Mutations in a minibinder against a DUF4265 domain-containing protein

The starting design is a 63-residue minibinder modelled against a DUF4265 domain-containing protein from Actinomycetes, with two of its helices lying on a largely hydrophobic face of the target. All structures and binding outcomes here are computed, and none has been tested by experiment.

Target: MSGELVKVVFRLPQDESGWPPVGAESMWANRRNADCVALNNIPFFVRGFASGDVVRVAADDDGVLWVEEVVEFSDNCTIRIIPIGGGGEVAARQAVLDAFAPLGVEGEGLAQFNLVALHVPASADLHAVKRLVVAGEEEGRWHYEEGSVTDEWRAAAGL

Starting design: RKMTFREAFFEIAREKGLETPEEIAQYLQDHPDEIEVGMNSEDLTEEERKLRREGYSFRVPKR

Modelled complex:
Amino acid sequence: MSGELVKVVFRLPQDESGWPPVGAESMWANRRNADCVALNNIPFFVRGFASGDVVRVAADDDGVLWVEEVVEFSDNCTIRIIPIGGGGEVAARQAVLDAFAPLGVEGEGLAQFNLVALHVPASADLHAVKRLVVAGEEEGRWHYEEGSVTDEWRAAAGL
Amino acid sequence: RKMTFREAFFEIAREKGLETPEEIAQYLQDHPDEIEVGMNSEDLTEEERKLRREGYSFRVPKR
Repeated sequence: MSGELVKVVFRLPQDESGWPPVGAESMWANRRNADCVALNNIPFFVRGFASGDVVRVAADDDGVLWVEEVVEFSDNCTIRIIPIGGGGEVAARQAVLDAFAPLGVEGEGLAQFNLVALHVPASADLHAVKRLVVAGEEEGRWHYEEGSVTDEWRAAAGL
Repeated sequence: RKMTFREAFFEIAREKGLETPEEIAQYLQDHPDEIEVGMNSEDLTEEERKLRREGYSFRVPKR
């Protein structure tokens, strides 16, 4: 049962390479109880979080809900892709989503940076999904990163 | 030599003249994203369009 929609914000400290490239990322979440929410959107920048994760939040003096920690992992994975060769056009990002949709993978697009965030549900065939992701990179169809992954994902063969 | 995901992202940022996290965040604020999967932007309700404009990430809650 989804609860009240609330906006939550991640603080995004940068690593030595300058990633993530923004200091904060907000997204929608569904309230689960007084201090916990389930993430509704697929993260574009934050690392270590996936849609469906239940997180604890705390309000600051302005009422902004800051994410503090994961309370319950969803076991979903977040994979992010930038297509190669489509000139930044929506059709290239849509082609990515179309390729993954038969595997039960959903996505959200960030047109401004030609980025697709993919939600890989824990129930998906992770070997098939990872094979497609890796093959696309090897064949020059896209760049990708692992935003949040599970041990099952890491163990899956991507050949 | 293959470009990494992060290098590709920063190349796009550089092409737009964006160098700092603040500039990138402001650019996202100034150029609202369209929903490209699961919901056609033409089908957004007025409330959904308001929610999109009010967020850092320009997100719409999933229906």

The binder's first helix sets F5 and F9 against a patch that includes target W19, I82 and L115. Its second helix brings I24, Y27 and L28 onto target F113. A long loop passes target R93 and G109, and the third helix and a short strand meet the target near S26 and W28. Each mutant is made from, and compared with, the running best, which begins as this design.

The F5M, I24F mutant shows greatly reduced predicted binding to the target. In the first helix, F5 lies against target W19, R80, I81, I82, L115 and H143 to E145, whereas methionine no longer reaches R80, I81 or L115. In the second helix, F24 keeps the isoleucine's contacts with target V22 and F113 and adds P21 and F45. A flexible chain may fill the site around position 5 less well than a broad ring, but the two mutations are not tested apart. Neither is kept.

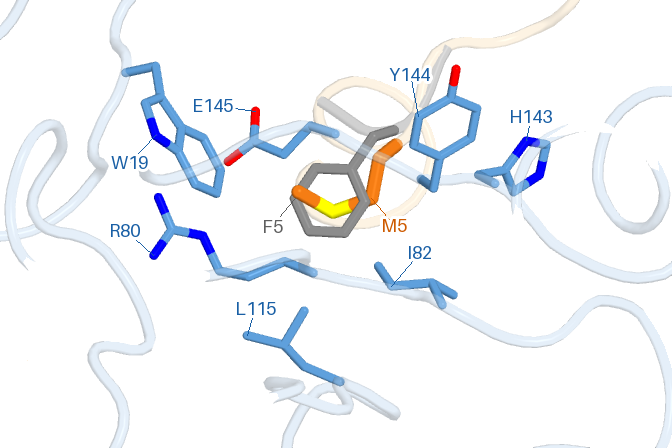
F5M, with the old side chain in gray, the new one in orange, and target residues including W19, R80, I82 and L115 in blue. These views use one predicted model apiece and draw its polar contacts as dashes; some don't hold up in repeat predictions, and the text doesn't count them.

Following R6K and L51Y, the binder is predicted to bind the target more strongly. In the first helix, K6 keeps the arginine's salt bridge to target D15, hydrogen bond to S17 and contact with W19, but no longer places a positive charge close to R47. In the third helix, L51 rests on target W28, while Y51 also reaches L5 and forms a backbone hydrogen bond to W28. Less repulsion and broader packing are both plausible causes, and the pair does not separate them. This mutant becomes the running best.

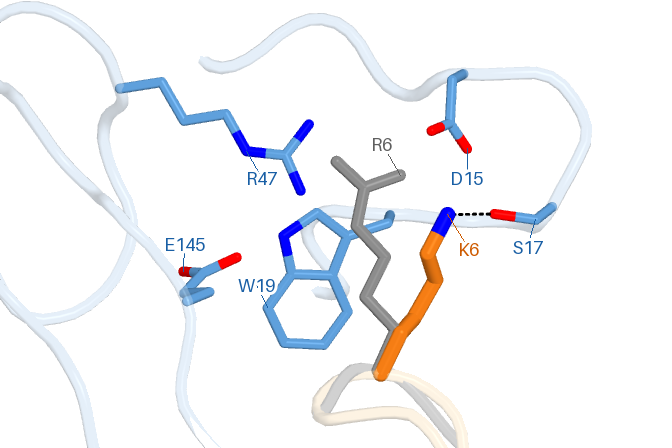
R6K beside target D15, S17, W19 and R47.

With N40Y in place, the binder is predicted to underperform the running best. Binder N40, in the long loop, hydrogen-bonds to target Q94, D98 and the backbone of L97. Tyrosine makes none of these bonds and only leans on L97. A bulky ring may be a poor fit for this fairly polar spot, and the asparagine stays.

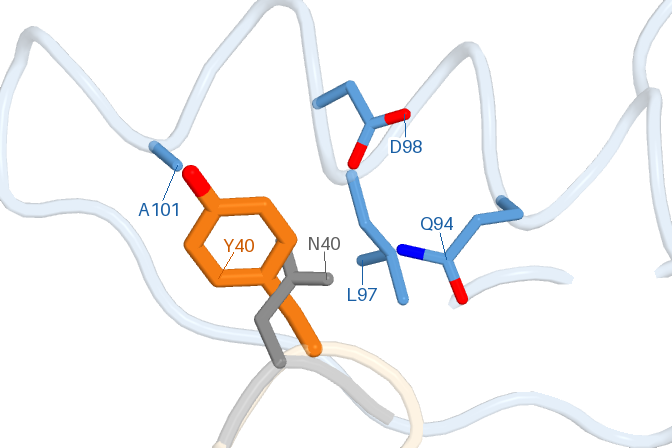
N40Y near target Q94, L97 and D98.

A13M is a probable large impairment in the model. A13, in the first helix, only grazes target F113, and methionine makes fuller contact with it. However, binder A8 loses target I82, binder F9 loses target L115, and binder K16 loses its hydrogen bond to the target Q112 backbone. The longer side chain may wedge the helix out of its seat, and it is dropped.

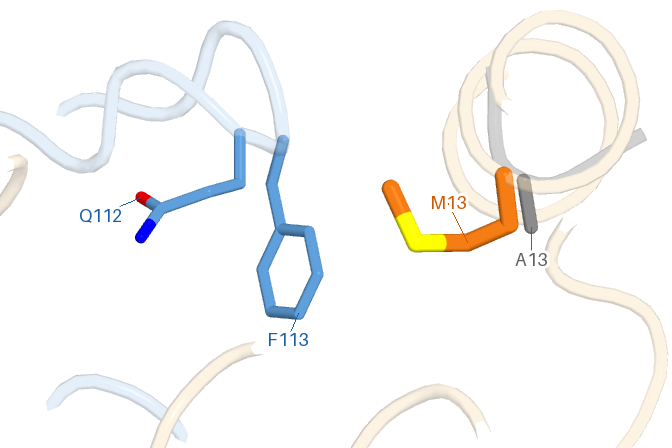
A13M next to target Q112 and F113.

The predicted interface for G38R is likely worse than that of the running best. G38, in the long loop, hardly meets target E108, whereas arginine forms salt bridges to both E106 and E108. Its binder neighbour V37 loses contact with E108. The new charge pairs do not explain the decline, and the loop may depend on the backbone freedom of glycine, which is retained.

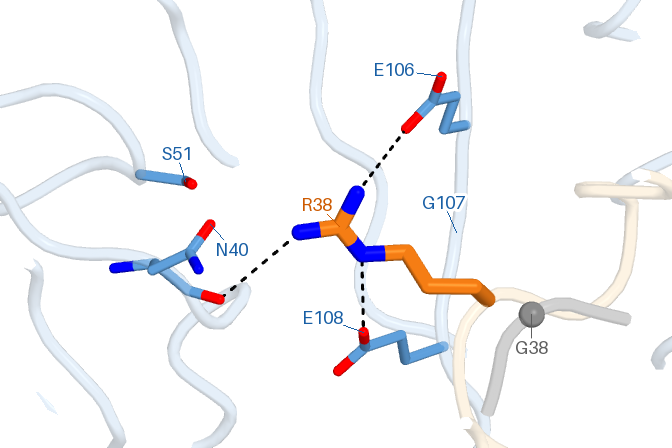
G38R near target E106, G107 and E108.

The E36M mutant is predicted to leave the binder about as able to bind the target as before. Methionine gives up the glutamate's salt bridge to target R93 and its contact with A111, but keeps the backbone hydrogen bond and packing with G109. This loop position seems to rely more on its main chain than on its charge. The mutation is not adopted.

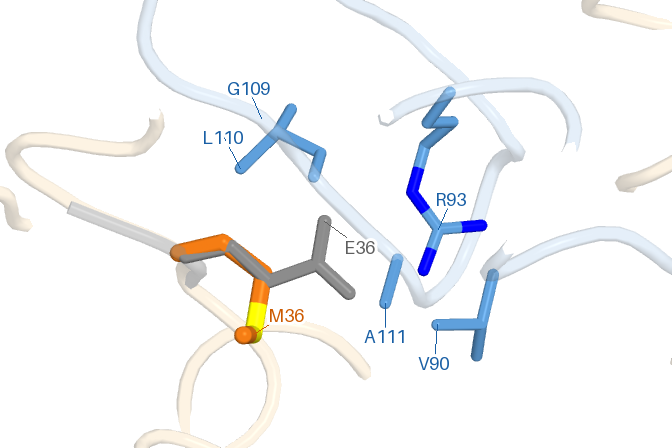
E36M beside target R93, G109 and A111.

The M39H mutant shows reduced predicted binding. M39 extends from the long loop to lie against target R93, Q94 and L97, while histidine holds no lasting contact with the target. The shorter, stiffer side chain probably cannot follow this helical surface, and it is discarded.

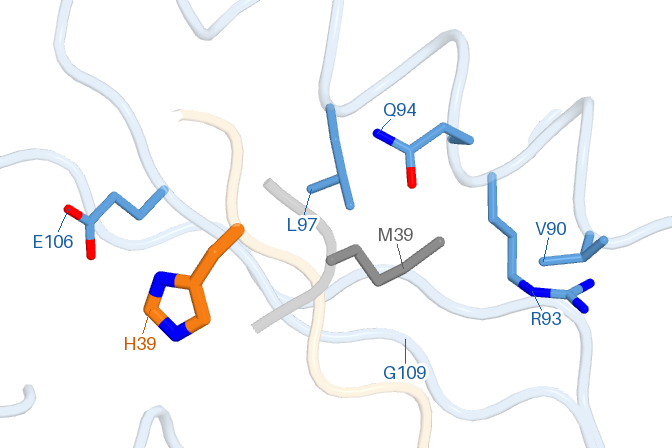
M39H with target R93, Q94 and L97.

Following M39Q, the binder is expected to bind about as strongly as the running best. Glutamine loses the methionine's contacts with target R93 and Q94 but still reaches L97. Together with the histidine result, this suggests that a flexible chain long enough to touch L97 suffices, even with a polar tip. M39 remains.

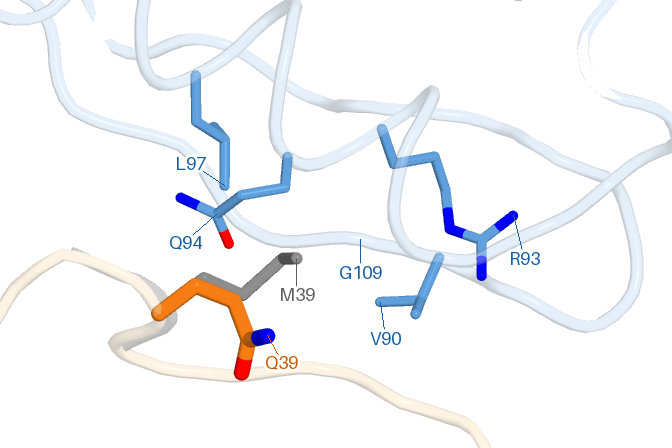
M39Q with target R93, Q94 and L97.

With R52T in place, the binder falls behind the running best in the prediction. R52, in the third helix, forms a salt bridge with target E108, and the short, neutral threonine finds no stable partner. Binder V37 also loses E108, and binder Y51 loses its backbone bond to target W28. The charge pair may help hold this part of the binder in position, and the arginine stays.

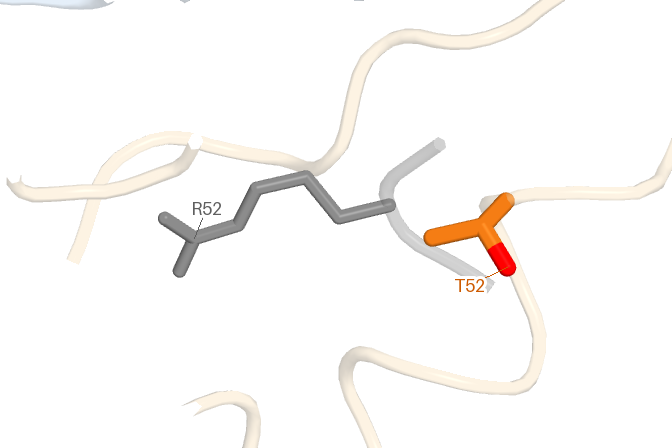
R52T, with the old binder laid onto the new pose and no target residue near enough to be drawn.

N40D is a probable wash for predicted binding. The asparagine's hydrogen bonds to target Q94, D98 and L97 disappear, and aspartate instead touches E106 and bonds to the backbone of G107. Those original bonds therefore appear replaceable. A small polar residue can apparently find other partners here, which the tyrosine does not. N40 is retained.

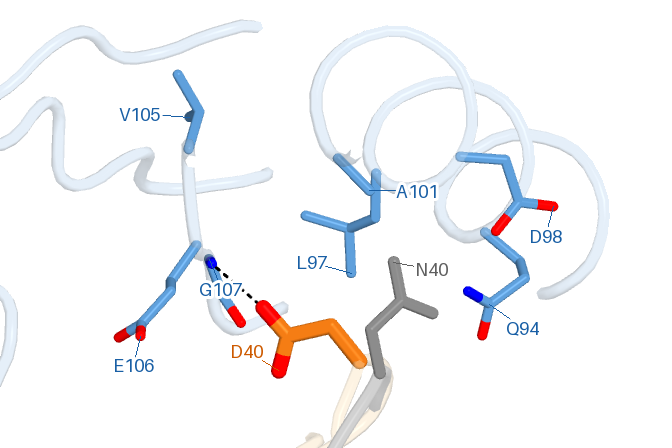
N40D among target Q94, L97, D98, E106 and G107.

The predicted interface for I12T is likely equal to that of the running best. Both isoleucine and threonine at this first-helix position rest on target F113. Both branch close to the backbone, and the smaller, more polar threonine seems to preserve enough of the shape. The running best is unchanged.

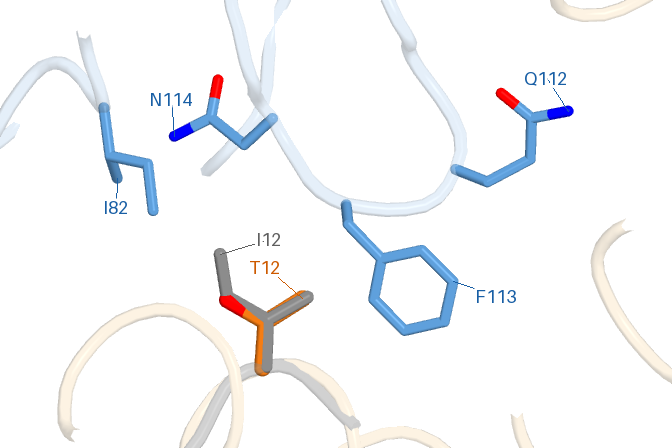
I12T beside target I82 and F113.

The F9K, V37P mutant is predicted to be far less able to bind the target. F9 sits among target W19, P21, F45, I82, F113 and L115, and lysine keeps only W19, I82 and F113. In the long loop, V37 lies against target E108, which proline only brushes. Nearby, binder F5 loses target W19 and binder L18 loses target F113. A charge in the hydrophobic patch is a likely cause, although proline may also distort the loop and neither effect is isolated. Both mutations are dropped.

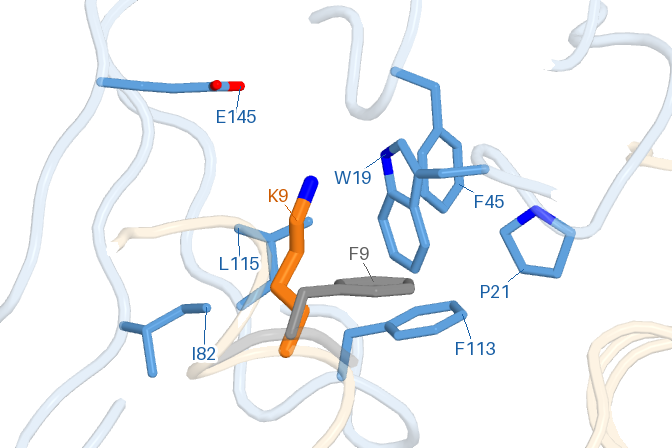
F9K among target W19, P21, F45, I82, F113 and L115.

The I35L mutant shows essentially unchanged predicted binding. I35, in the long loop, contacts target F44, and leucine keeps that contact while adding L110. Either aliphatic shape seems to suit this nonpolar surface, and the isoleucine stays.

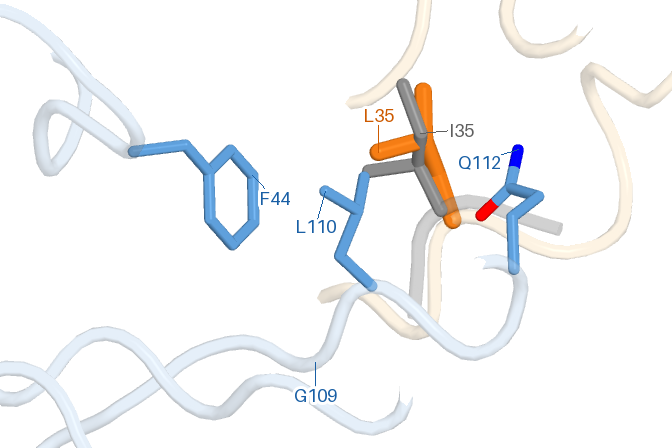
I35L next to target F44 and L110.

Following E34N, the binder is modelled as binding about as strongly as before. E34, also in the long loop, makes a backbone hydrogen bond with target A111 and touches Q112. Asparagine keeps both, reaches L110, and adds hydrogen bonds to the backbone of A111 and Q112. Binder L28 and H31 meanwhile lose their contacts with Q112, which may cancel the gain. The mutation is not carried forward.

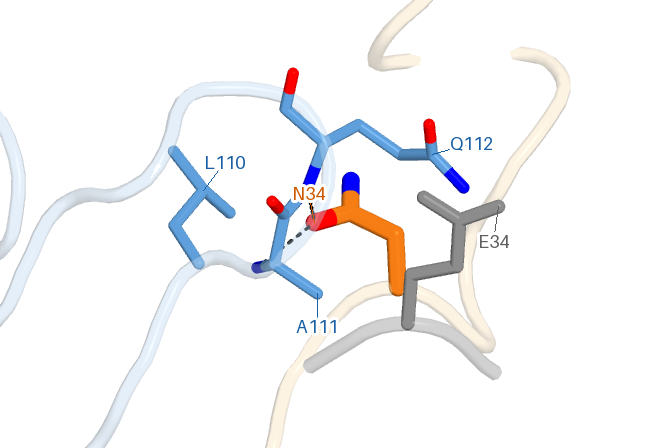
E34N beside target L110, A111 and Q112.

With S57G in place, the binder is predicted to outperform the running best. S57, in the short strand, hydrogen-bonds to target S26 through both its backbone and its hydroxyl. Glycine keeps the backbone bonds and loses the side-chain one, with nothing gained elsewhere. The contacts do not account for the improvement, though glycine might let the strands pair more comfortably. This mutant becomes the running best.

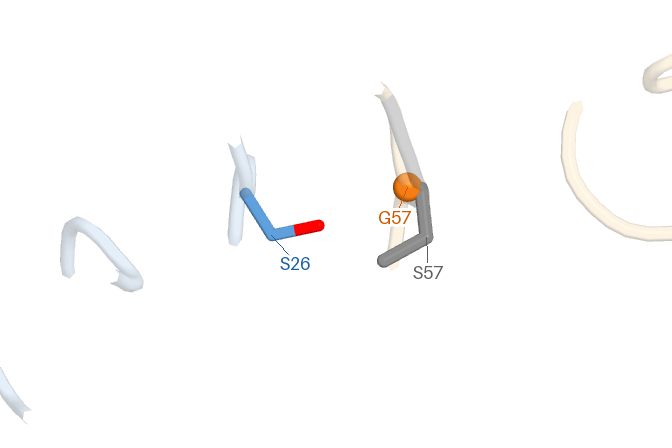
S57G next to target S26.

V60L is a probable improvement in predicted binding. Valine and leucine alike only skim target G23 from the loop after the strand. Elsewhere, binder K6 gains a hydrogen bond to target S17 and binder P21 meets target G18, while binder P61 leaves target P21 and G23. Any benefit is probably indirect, since the leucine adds no contact of its own. The mutation is kept.

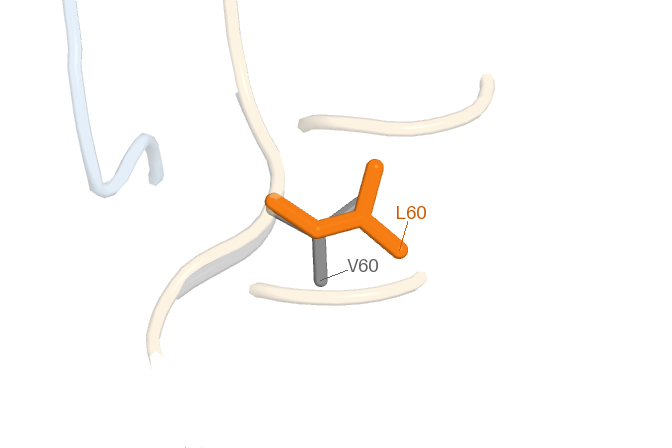
V60L, with no target residue close enough to be drawn.

The best design overall carries R6K, L51Y, S57G and V60L. It is predicted to bind far better than the starting design, and its interface is modelled with confidence.

Final design: RKMTFKEAFFEIAREKGLETPEEIAQYLQDHPDEIEVGMNSEDLTEEERKYRREGYGFRLPKR

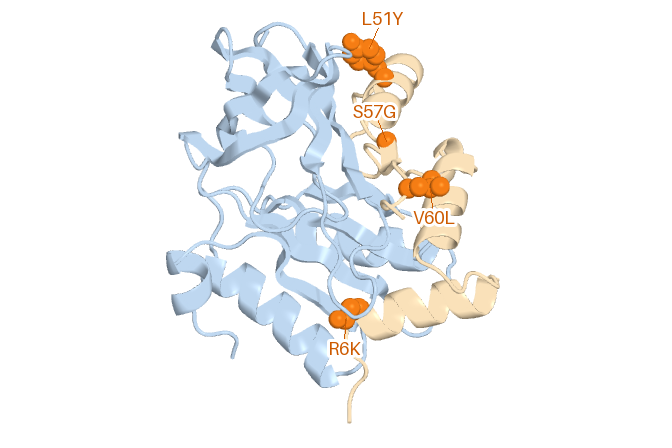
The whole final complex, with the target in pale blue, the binder in pale orange and the side chains that differ from the start as orange spheres.

The predictions favor a binder that covers the target's hydrophobic patch of W19, F45, I82, F113 and L115. Aromatic rings at binder positions 5 and 9 appear to carry this contact, supported by I24, Y27 and L28, although both rings are replaced only in double mutants. Position 13 is best left small. Lysine at 6, paired with target D15 and clear of R47, is favored in combination with tyrosine at 51 on target W28. Further along, the predictions prefer arginine at 52 for target E108, glycine at 57 against target S26, and leucine at 60.

In the long loop, the predictions favor glycine at 38, a flexible chain reaching target L97 at 39, and a small polar residue at 40. Positions 12, 34, 35 and 36 each tolerate the substitution tried. The changes to avoid are bulk at 13, 38 or 40, histidine at 39, a short neutral residue at 52, and the pairs F5M with I24F and F9K with V37P. New contacts at a mutated residue are a poor guide on their own, since they can come at the expense of neighbouring ones.